The target is a TonB C-terminal domain-containing protein from Flavobterium, possibly just one domain of it: MKKILSRGFILIMILFSAKSMAQDLTSQKSDQSNDDIFVAVHIEADYPGGIYRFRDFVKTNFKIPKKAVRKKVKGEIPIQFVVEKDGSLSDIKVVKNLGFGLDEEALRVVQLSPKWKYASLNGKKVKSLKTFSIYIDTENEESKRIYFEKK

The starting design is a 64-residue minibinder: SLSDIYRRLFEIYMDLFDTGKMDPKEVMVLLQKLYIKAVNNDDDELSDKVFDGGLEVYWSIQAQ

Predicted structure:
Amino acid sequence: MKKILSRGFILIMILFSAKSMAQDLTSQKSDQSNDDIFVAVHIEADYPGGIYRFRDFVKTNFKIPKKAVRKKVKGEIPIQFVVEKDGSLSDIKVVKNLGFGLDEEALRVVQLSPKWKYASLNGKKVKSLKTFSIYIDTENEESKRIYFEKK
Amino acid sequence: SLSDIYRRLFEIYMDLFDTGKMDPKEVMVLLQKLYIKAVNNDDDELSDKVFDGGLEVYWSIQAQ
């Protein structure tokens, strides 16, 4: 049982904090009904083509407000959203506002997302919560003002 | 029925959370186990309720 902060995967936190599906595929098919083994094949919700394609989608569509540039804003925009069983995104929220119009722009861009591949548990469609952070540094050159890993 | 039992458990777990009688992190563990049972029992209505209850508990933990 391993833990990756892959983040973006709150159903794992709800389901036991278990981590990647590939690692969990070899967990027990156990004595079911017994409470200590989650005999579960869990496949995470994912953007079509994977998370790096979602990063590209966000970077391409995100327009940093001029106010944020003038104020030399630097920070994180942590976003949470639910991937529904039909792949649509709902309950999109910014967990901690960075301000300067950035939070509204983050919401706008995530709402533009095409449908995601839904999550499944034991072959059944399930809702899942995703977390995703956008990092802003307006003092970088323009092509590096938006990034997705804490530095 | 299992479905009736699971629905009653959901009500109990949310009551323990709402009244503060149980640590929200412990409630989350119980909800996670119940969620799997509801999914495996093909009870979509209950599994959706348990997911939403789990979000409520989760956001409560984050606010601390």
């Amino acid at each position: 049982m391993k833990k990756i902060l892959s983040r973006g995967f709150i159903l794992i936190m709800i389901l036991f904090s278990a981590k990647s599906m590939a690692q969990d595929l070899t967990s027990q098919k156990s004595d079911q009904s017994n409470d200590d083994i989650f005999v579960a094949v869990h496949i995470e919700a994912d953007y079509p083509g994977g998370i790096y394609r979602f990063r590209d989608f966000v970077k391409t569509n995100f327009k940093i407000p001029k106010k944020a540039v003038r104020k030399k804003v630097k920070g994180e925009i942590p976003i949470q959203f639910v991937v529904e069983k039909d792949g649509s995104l709902s309950d999109i929220k910014v967990v901690k506002n960075l301000g300067f119009g950035l939070d509204e722009e983050a919401l706008r861009v995530v709402q533009l997302s095409p449908k995601w591949k839904y999550a499944s548990l034991n072959g059944k469609k399930v809702k899942s919560l995703k977390t995703f952070s956008i990092y802003i540094d307006t003092e970088n050159e323009e092509s590096k003002r938006i990034y997705f890993e804490k530095k | 029925s299992l479905s009736d039992i699971y629905r009653r458990l959901f009500e109990i777990y949310m009551d323990l959370f709402d009244t503060g009688k149980m640590d929200p992190k412990e409630v989350m563990v119980l909800l996670q186990k119940l969620y799997i049972k509801a999914v495996n029992n093909d009870d979509d209505e209950l599994s959706d309720k348990v997911f939403d209850g789990g979000l409520e508990v989760y956001w409560s933990i984050q606010a601390q």

The site combines target strands bearing Gln80, Val82, Ser128 and Leu129, loops bearing Phe38, Leu121, Asn122 and Val126, and a helical stretch around Ile14. Target Lys85, Lys93, Lys124 and Lys127 add positive charge, and the binder meets this surface with its second and third helices. All structures and binding changes here come from computation, and none has been checked by experiment. Each candidate makes replacements in the best binder so far, called the reference.

What happens if we change Gln32 to Tyr, Asn40 to Tyr and Phe51 to Glu? The calculation strongly disfavors this candidate and cannot place it reliably. In the reference, Gln32 and Asn40 on the second helix hydrogen-bond to the target's Ile14 backbone and Asn122, while Phe51 on the third rests against target Val82, Lys127 and Ser128. Any of the replacements could be responsible.

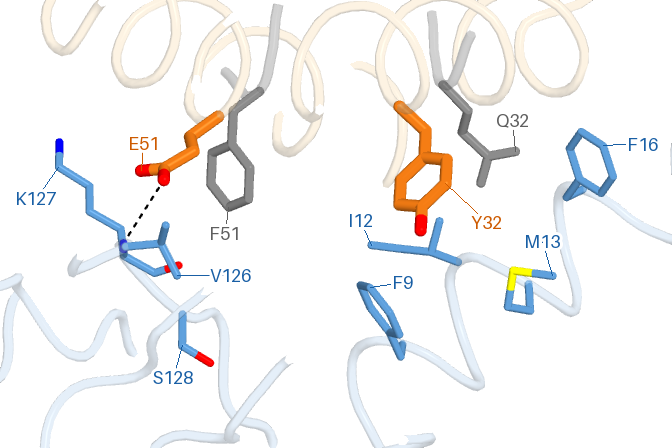
Phe51 to Glu and Gln32 to Tyr, with old side chains gray, new ones orange, and target residues including Phe16, Lys127 and Ser128 blue. Throughout, dashed lines are the polar contacts of just the one model drawn; some don't hold up in repeat predictions, and the text doesn't count them.

How does Ile36 to Leu fare? It ranks about level, and the reference stays. This second-helix side chain trades target Phe38 for Ala40 and Leu121, while the binder shifts and its Trp59 loses a hydrogen bond to target Gln80. Gains and losses may cancel.

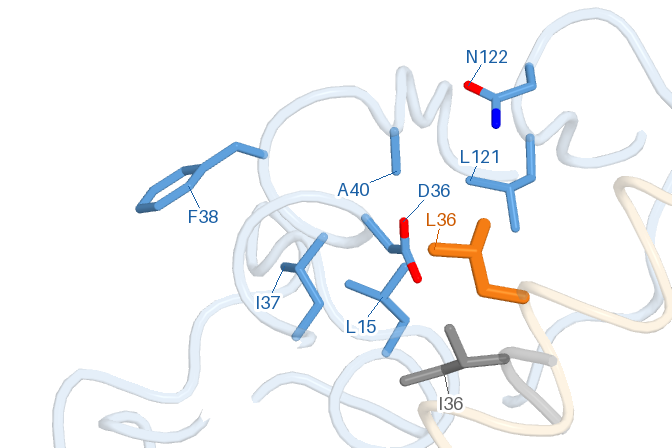
Ile36 to Leu, with target Phe38, Ala40 and Leu121.

What about Asn40 to Asp, Phe51 to Asn and Asp52 to Asn together? Binding is predicted to weaken greatly, and no dependable complex emerges. The candidate gives up both the Phe51 ring and the charge that pairs Asp52 with target Lys127, plausible costs that we cannot separate from the change at Asn40.

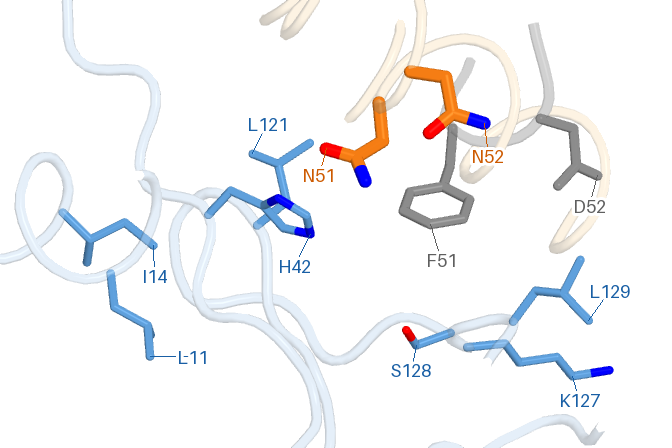
Phe51 to Asn and Asp52 to Asn, with target Lys127, Ser128 and Leu129.

Where do Val39 to His, Asp52 to Tyr and Leu55 to Val lead? This candidate ranks lower, with its placement uncertain. The reference's Val39 nestles among target Leu121, Lys124 and Val126, where a larger, more polar histidine may fit poorly. But the Asp52 salt bridge also goes, and valine has less reach than Leu55 toward target Leu129.

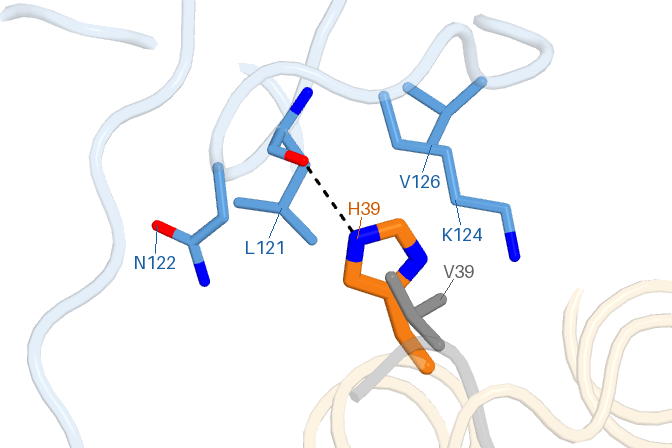
Val39 to His, with target Leu121, Asn122, Lys124 and Val126.

And if we take Tyr35 to Gly and Tyr58 to Arg? By the model, the result is far less likely to bind, and its geometry is unresolved. Tyr35 lies against target Leu15 and Val126 in the reference, and Tyr58 against target Leu129. Both rings disappear, and glycine may also loosen the second helix.

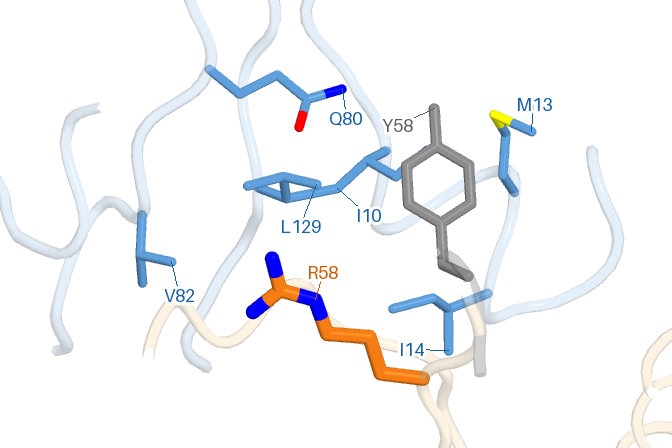
Tyr58 to Arg, laid onto the earlier design's pose, with target Gln80, Val82 and Leu129.

What comes of Gln32 to Tyr, Lys33 to Leu and Phe51 to Glu? The candidate ranks far lower, again without a trustworthy placement. Lys33 only grazes target Asp35, so it has little contact to lose. Putting a carboxylate where Phe51 meets nonpolar target Val82 looks costlier, though this combination cannot prove it.

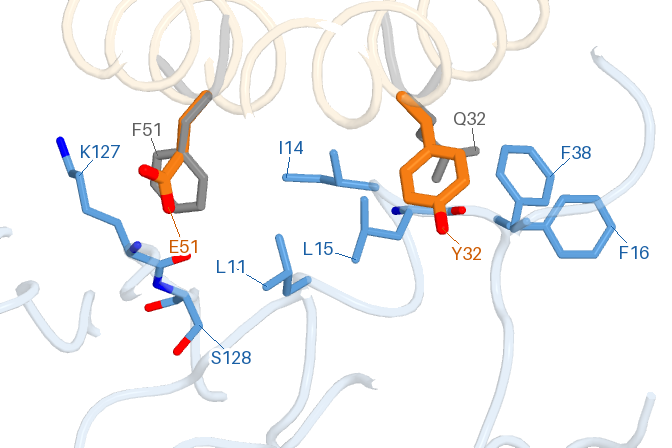
Phe51 to Glu and Gln32 to Tyr, laid onto the earlier design's pose, with target Ile14, Leu15, Lys127 and Ser128.

What does Phe51 to Tyr do alone? It is predicted to weaken binding sharply. A single added hydroxyl leaves the model unable to settle on a bound arrangement. We can infer that the spot by target Val82, Lys127 and Ser128 suits a nonpolar ring and lacks the room, or a partner, for a polar tip.

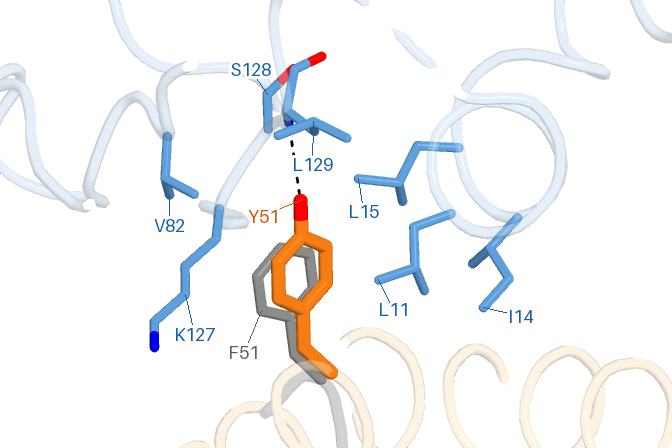
Phe51 to Tyr, with target Val82, Lys127 and Ser128.

How about Trp59 to Arg, late in the third helix? The calculation favors it, and it becomes the reference. Like tryptophan, arginine hydrogen-bonds to target Gln80 and lies along target Lys93, but it adds a salt bridge to target Asp91. That pairing probably outweighs the nearby positive charge of Lys93. The binder also shifts, and its Asn40 gains a backbone hydrogen bond with target Lys124.

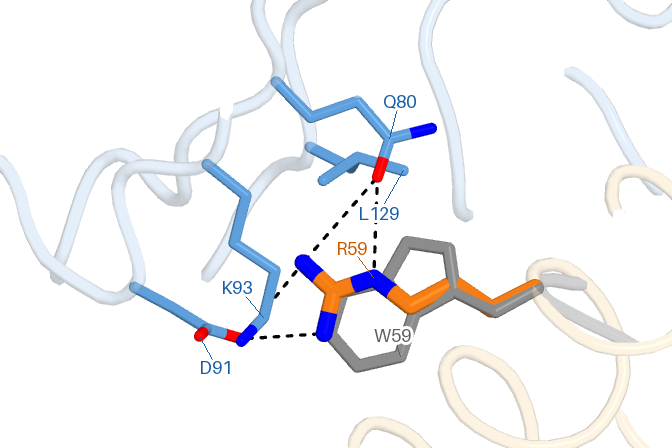
Trp59 to Arg, the old binder laid onto the new pose, with target Gln80, Asp91 and Lys93.

What follows from Leu55 to Phe, one turn away? This candidate is heavily disfavored by the calculation. Leu55 sits against target Leu129, and a rigid ring may be too bulky there, although no reliable structure is available to show a clash.

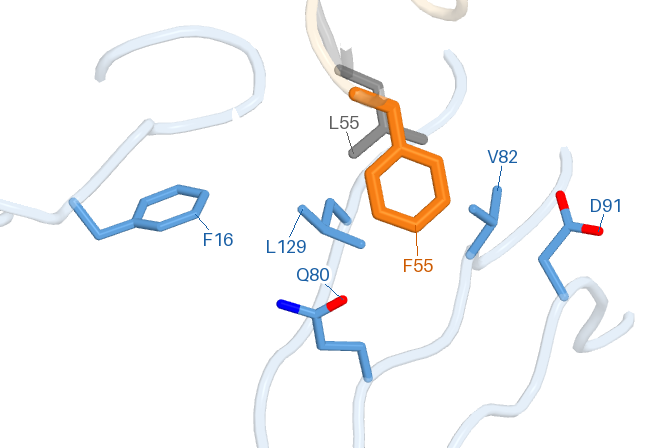
Leu55 to Phe, with target Gln80, Val82 and Leu129.

What is the effect of Tyr35 to Glu? Predicted binding hardly changes, and the reference keeps tyrosine. The ring's contacts with target Leu15, Leu121 and Val126 give way to a faint touch on target Ile12. The binder shifts and loses other contacts, including the new Asn40 backbone bond. The contacts do not explain why this costs so little.

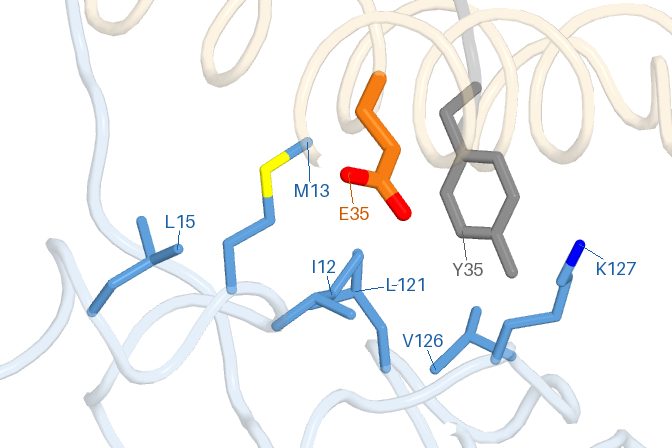
Tyr35 to Glu, with target Ile12, Leu15, Leu121 and Val126.

How do Glu26 to Asn, Phe51 to Gly and Gln62 to Asn work out? They make binding much less likely, by the model, which finds no convincing complex. Glu26 has no steady partner, whereas Gln62 hydrogen-bonds to target Gln80 and asparagine may fall short. Glycine removes the Phe51 side chain entirely, a likely cause given that position's sensitivity.

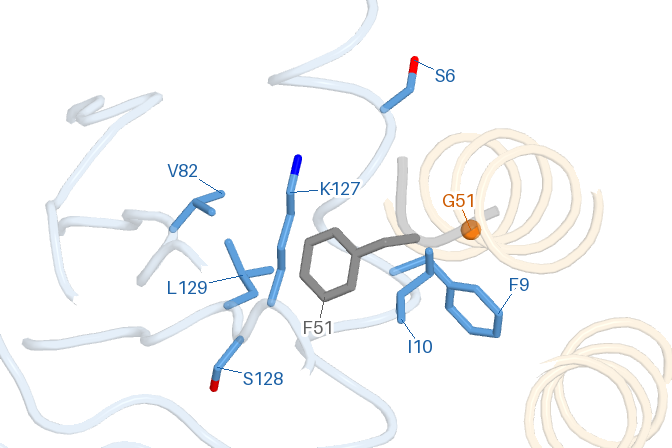
Phe51 to Gly, with target Val82, Lys127 and Ser128.

What if we pair Ile36 to Val with Gly54 to Leu? The pair is predicted to strengthen binding, and both are carried forward. Ile36 by now only skims target Phe38, Ala40 and Leu121; in the shifted complex, valine settles against Leu121. On the third helix, leucine reaches target Phe38 where glycine has no lasting contact, and it generally suits a helix better. Either replacement, or both, could supply the gain.

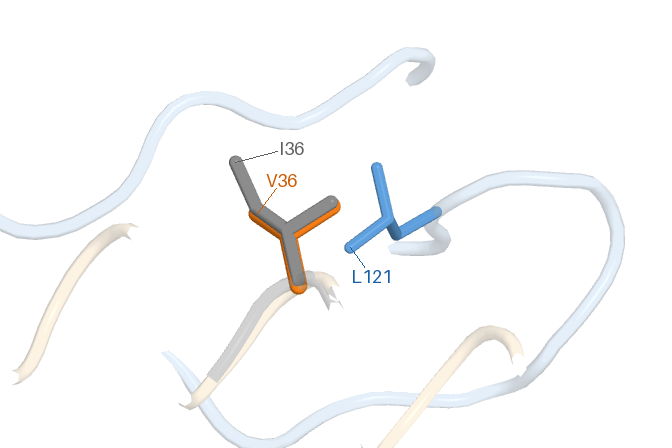
Ile36 to Val, the old binder laid onto the new pose, with target Leu121.

Where does Met28 to Leu land? It ranks about the same and is not adopted. Methionine on the second helix touches target Phe38, while leucine makes no consistent contact. The loss may be cheap because binder Phe51 and Leu54 also cover that ring.

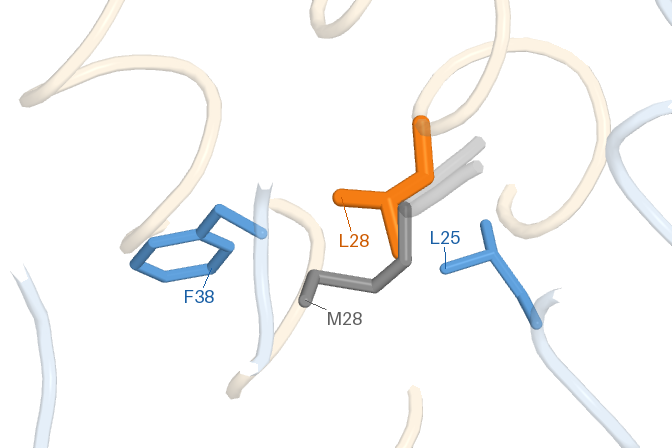
Met28 to Leu, with target Leu25 and Phe38.

What should we expect from Gln32 to Leu with Phe51 to Val? The calculation puts this candidate far below the reference and gives it no secure position. Leucine cannot make the side-chain hydrogen bond that Gln32 now offers the backbone of target Phe38. Valine is nonpolar, but probably too small to span target Phe38, Val82, Lys127 and Ser128 as Phe51 does.

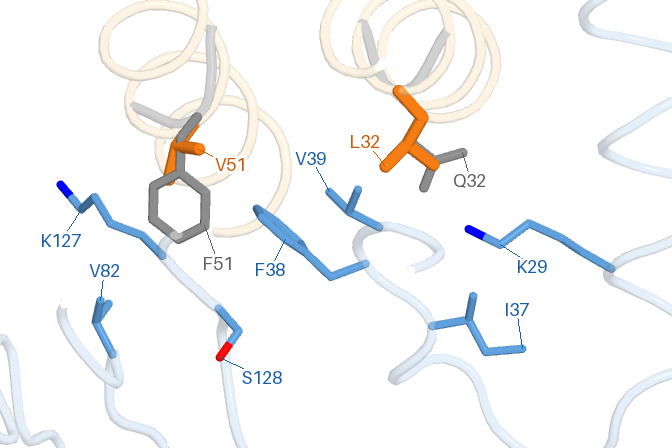
Phe51 to Val and Gln32 to Leu, laid onto the earlier design's pose, with target Phe38, Val82 and Lys127.

How does Asp44 to Arg, early in the third helix, compare? It is predicted to weaken binding. Aspartate is just within reach of target Lys85, whereas arginine finds no stable partner and the binder moves. Charges act over a distance, so a reversal near that lysine may turn attraction into repulsion.

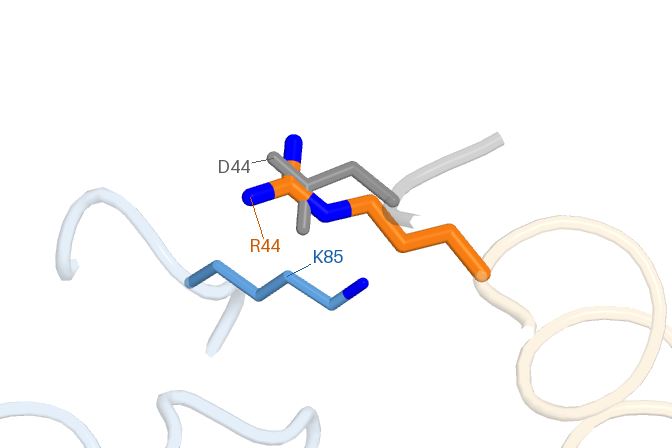
Asp44 to Arg, with target Lys85.

What about Gln32 to Tyr by itself? The calculation shows no real preference, so glutamine stays. The hydrogen bond to the target's Phe38 backbone is exchanged for nonpolar contact with target Ile12 and Leu15 as the binder shifts. This even trade points toward Phe51 to Glu as the larger problem in the earlier candidates containing both, though the reference has since changed.

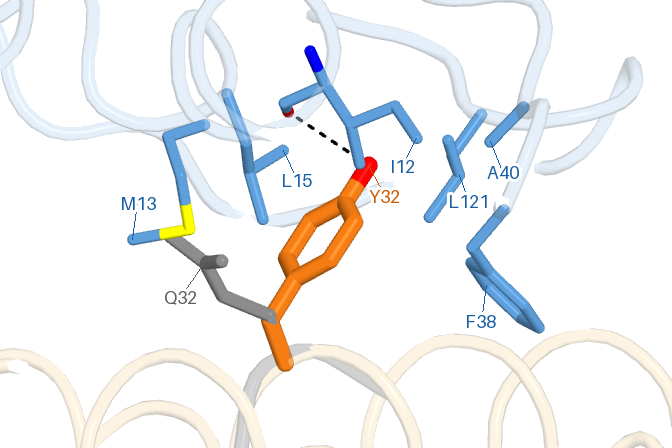
Gln32 to Tyr, the old binder laid onto the new pose, with target Ile12, Leu15 and Phe38.

What do Asn40 to Asp, Asp52 to Glu and Leu54 to Phe give us? The combination is disfavored by the calculation. Asp40 keeps the hydrogen bond to target Asn122 and adds a backbone bond with target Lys124. However, Glu52 loses the salt bridge to target Lys127, and Phe54 loses hold of target Phe38. These losses seem to outweigh new contacts in the shifted complex, such as binder Ile12 against target Leu11.

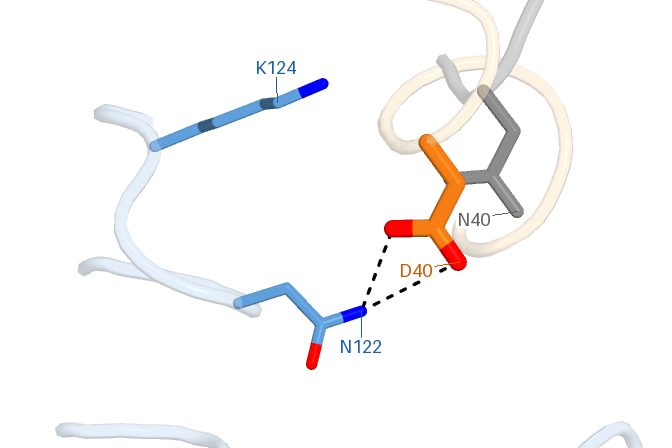
Asn40 to Asp, with target Asn122 and Lys124.

And Gln32 to Phe with Gln62 to His? This candidate is less likely to bind, by the model. Phe32 swaps a hydrogen bond for contact with target Leu11, Ile12 and Leu15, and in the repositioned binder His62 brushes target Ser20 and Met21 instead of bonding to Gln80. Since tyrosine is tolerated at position 32, position 62 is the likelier source of the drop.

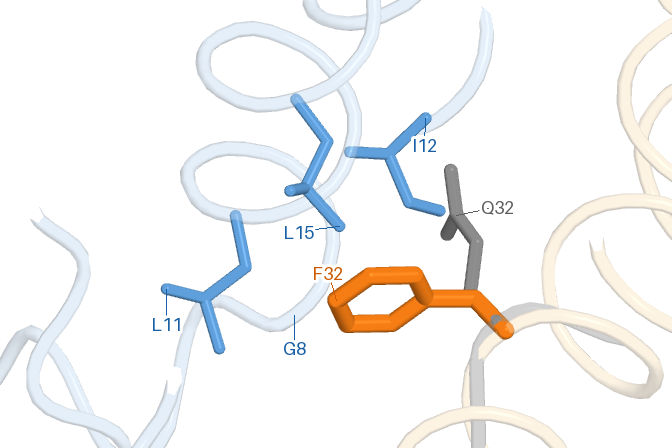
Gln32 to Phe, the old binder laid onto the new pose, with target Leu11, Ile12 and Leu15.

What happens with Asp18 to Tyr, Lys33 to Ala and Asp44 to Glu? The candidate ranks higher and becomes the reference. Position 18, on the first helix, has no steady target contact either way, and alanine retains little of Lys33's contact with target Met21. Glutamate, one carbon longer than aspartate, turns a marginal approach to target Lys85 into a salt bridge. That is a plausible source of the gain and fits the result with arginine, but no candidate isolates it.

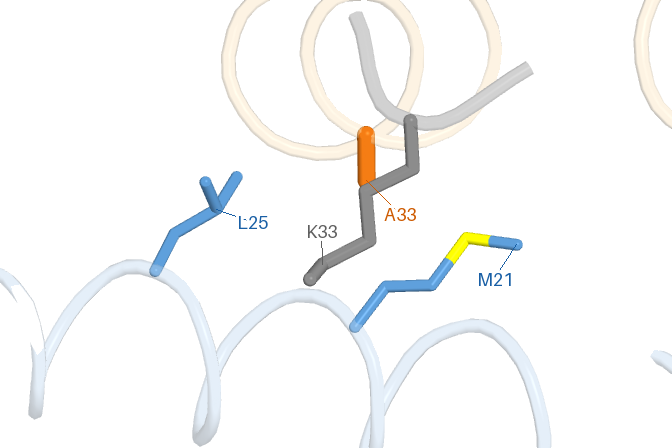
Lys33 to Ala, with target Met21 and Leu25.

This last candidate is the best design overall: SLSDIYRRLFEIYMDLFYTGKMDPKEVMVLLQALYVKAVNNDDEELSDKVFDGLLEVYRSIQAQ

It carries Asp18 to Tyr, Lys33 to Ala, Ile36 to Val, Asp44 to Glu, Gly54 to Leu and Trp59 to Arg. It ranks far above the start, with moderate confidence in its predicted interface.

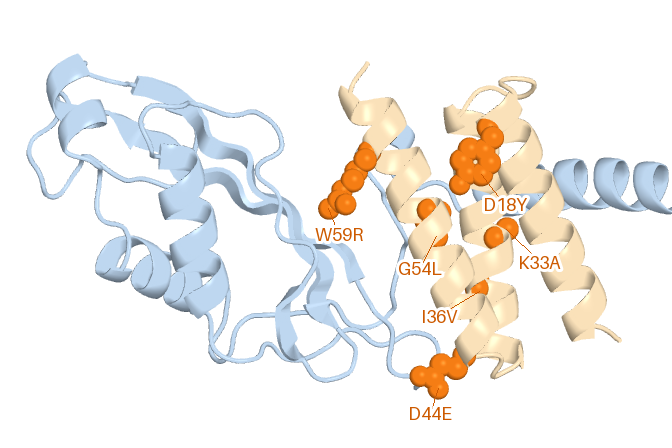
The final complex, with the target pale blue, the binder pale orange and side chains that differ from the start as orange spheres.

So what does this target want from a binder? The predictions favor a closely fitted nonpolar center on the third helix: phenylalanine at 51 against target Phe38, Val82, Lys127 and Ser128, with leucines at 54 and 55 covering target Phe38 and Leu129 between them. On the second helix, the favored design has compact valines at 36 and 39, near target Leu121.

Around that center, the predictions favor matched polar groups. Binder acids at 42, 44, 48 and 52 meet target Lys124, Lys85 and Lys127, Arg59 pairs with target Asp91 and Gln80, and amides at 40 and 62 bond to target Asn122 and Gln80, although most of these are never varied alone. Binder positions 28, 32, 35 and 36 each tolerate a replacement. The calculations argue against replacing Phe51, even with tyrosine, against phenylalanine at 55 and against positive charge at 44. Less directly, they also argue against giving up the Asp52 salt bridge or the Gln62 hydrogen bond.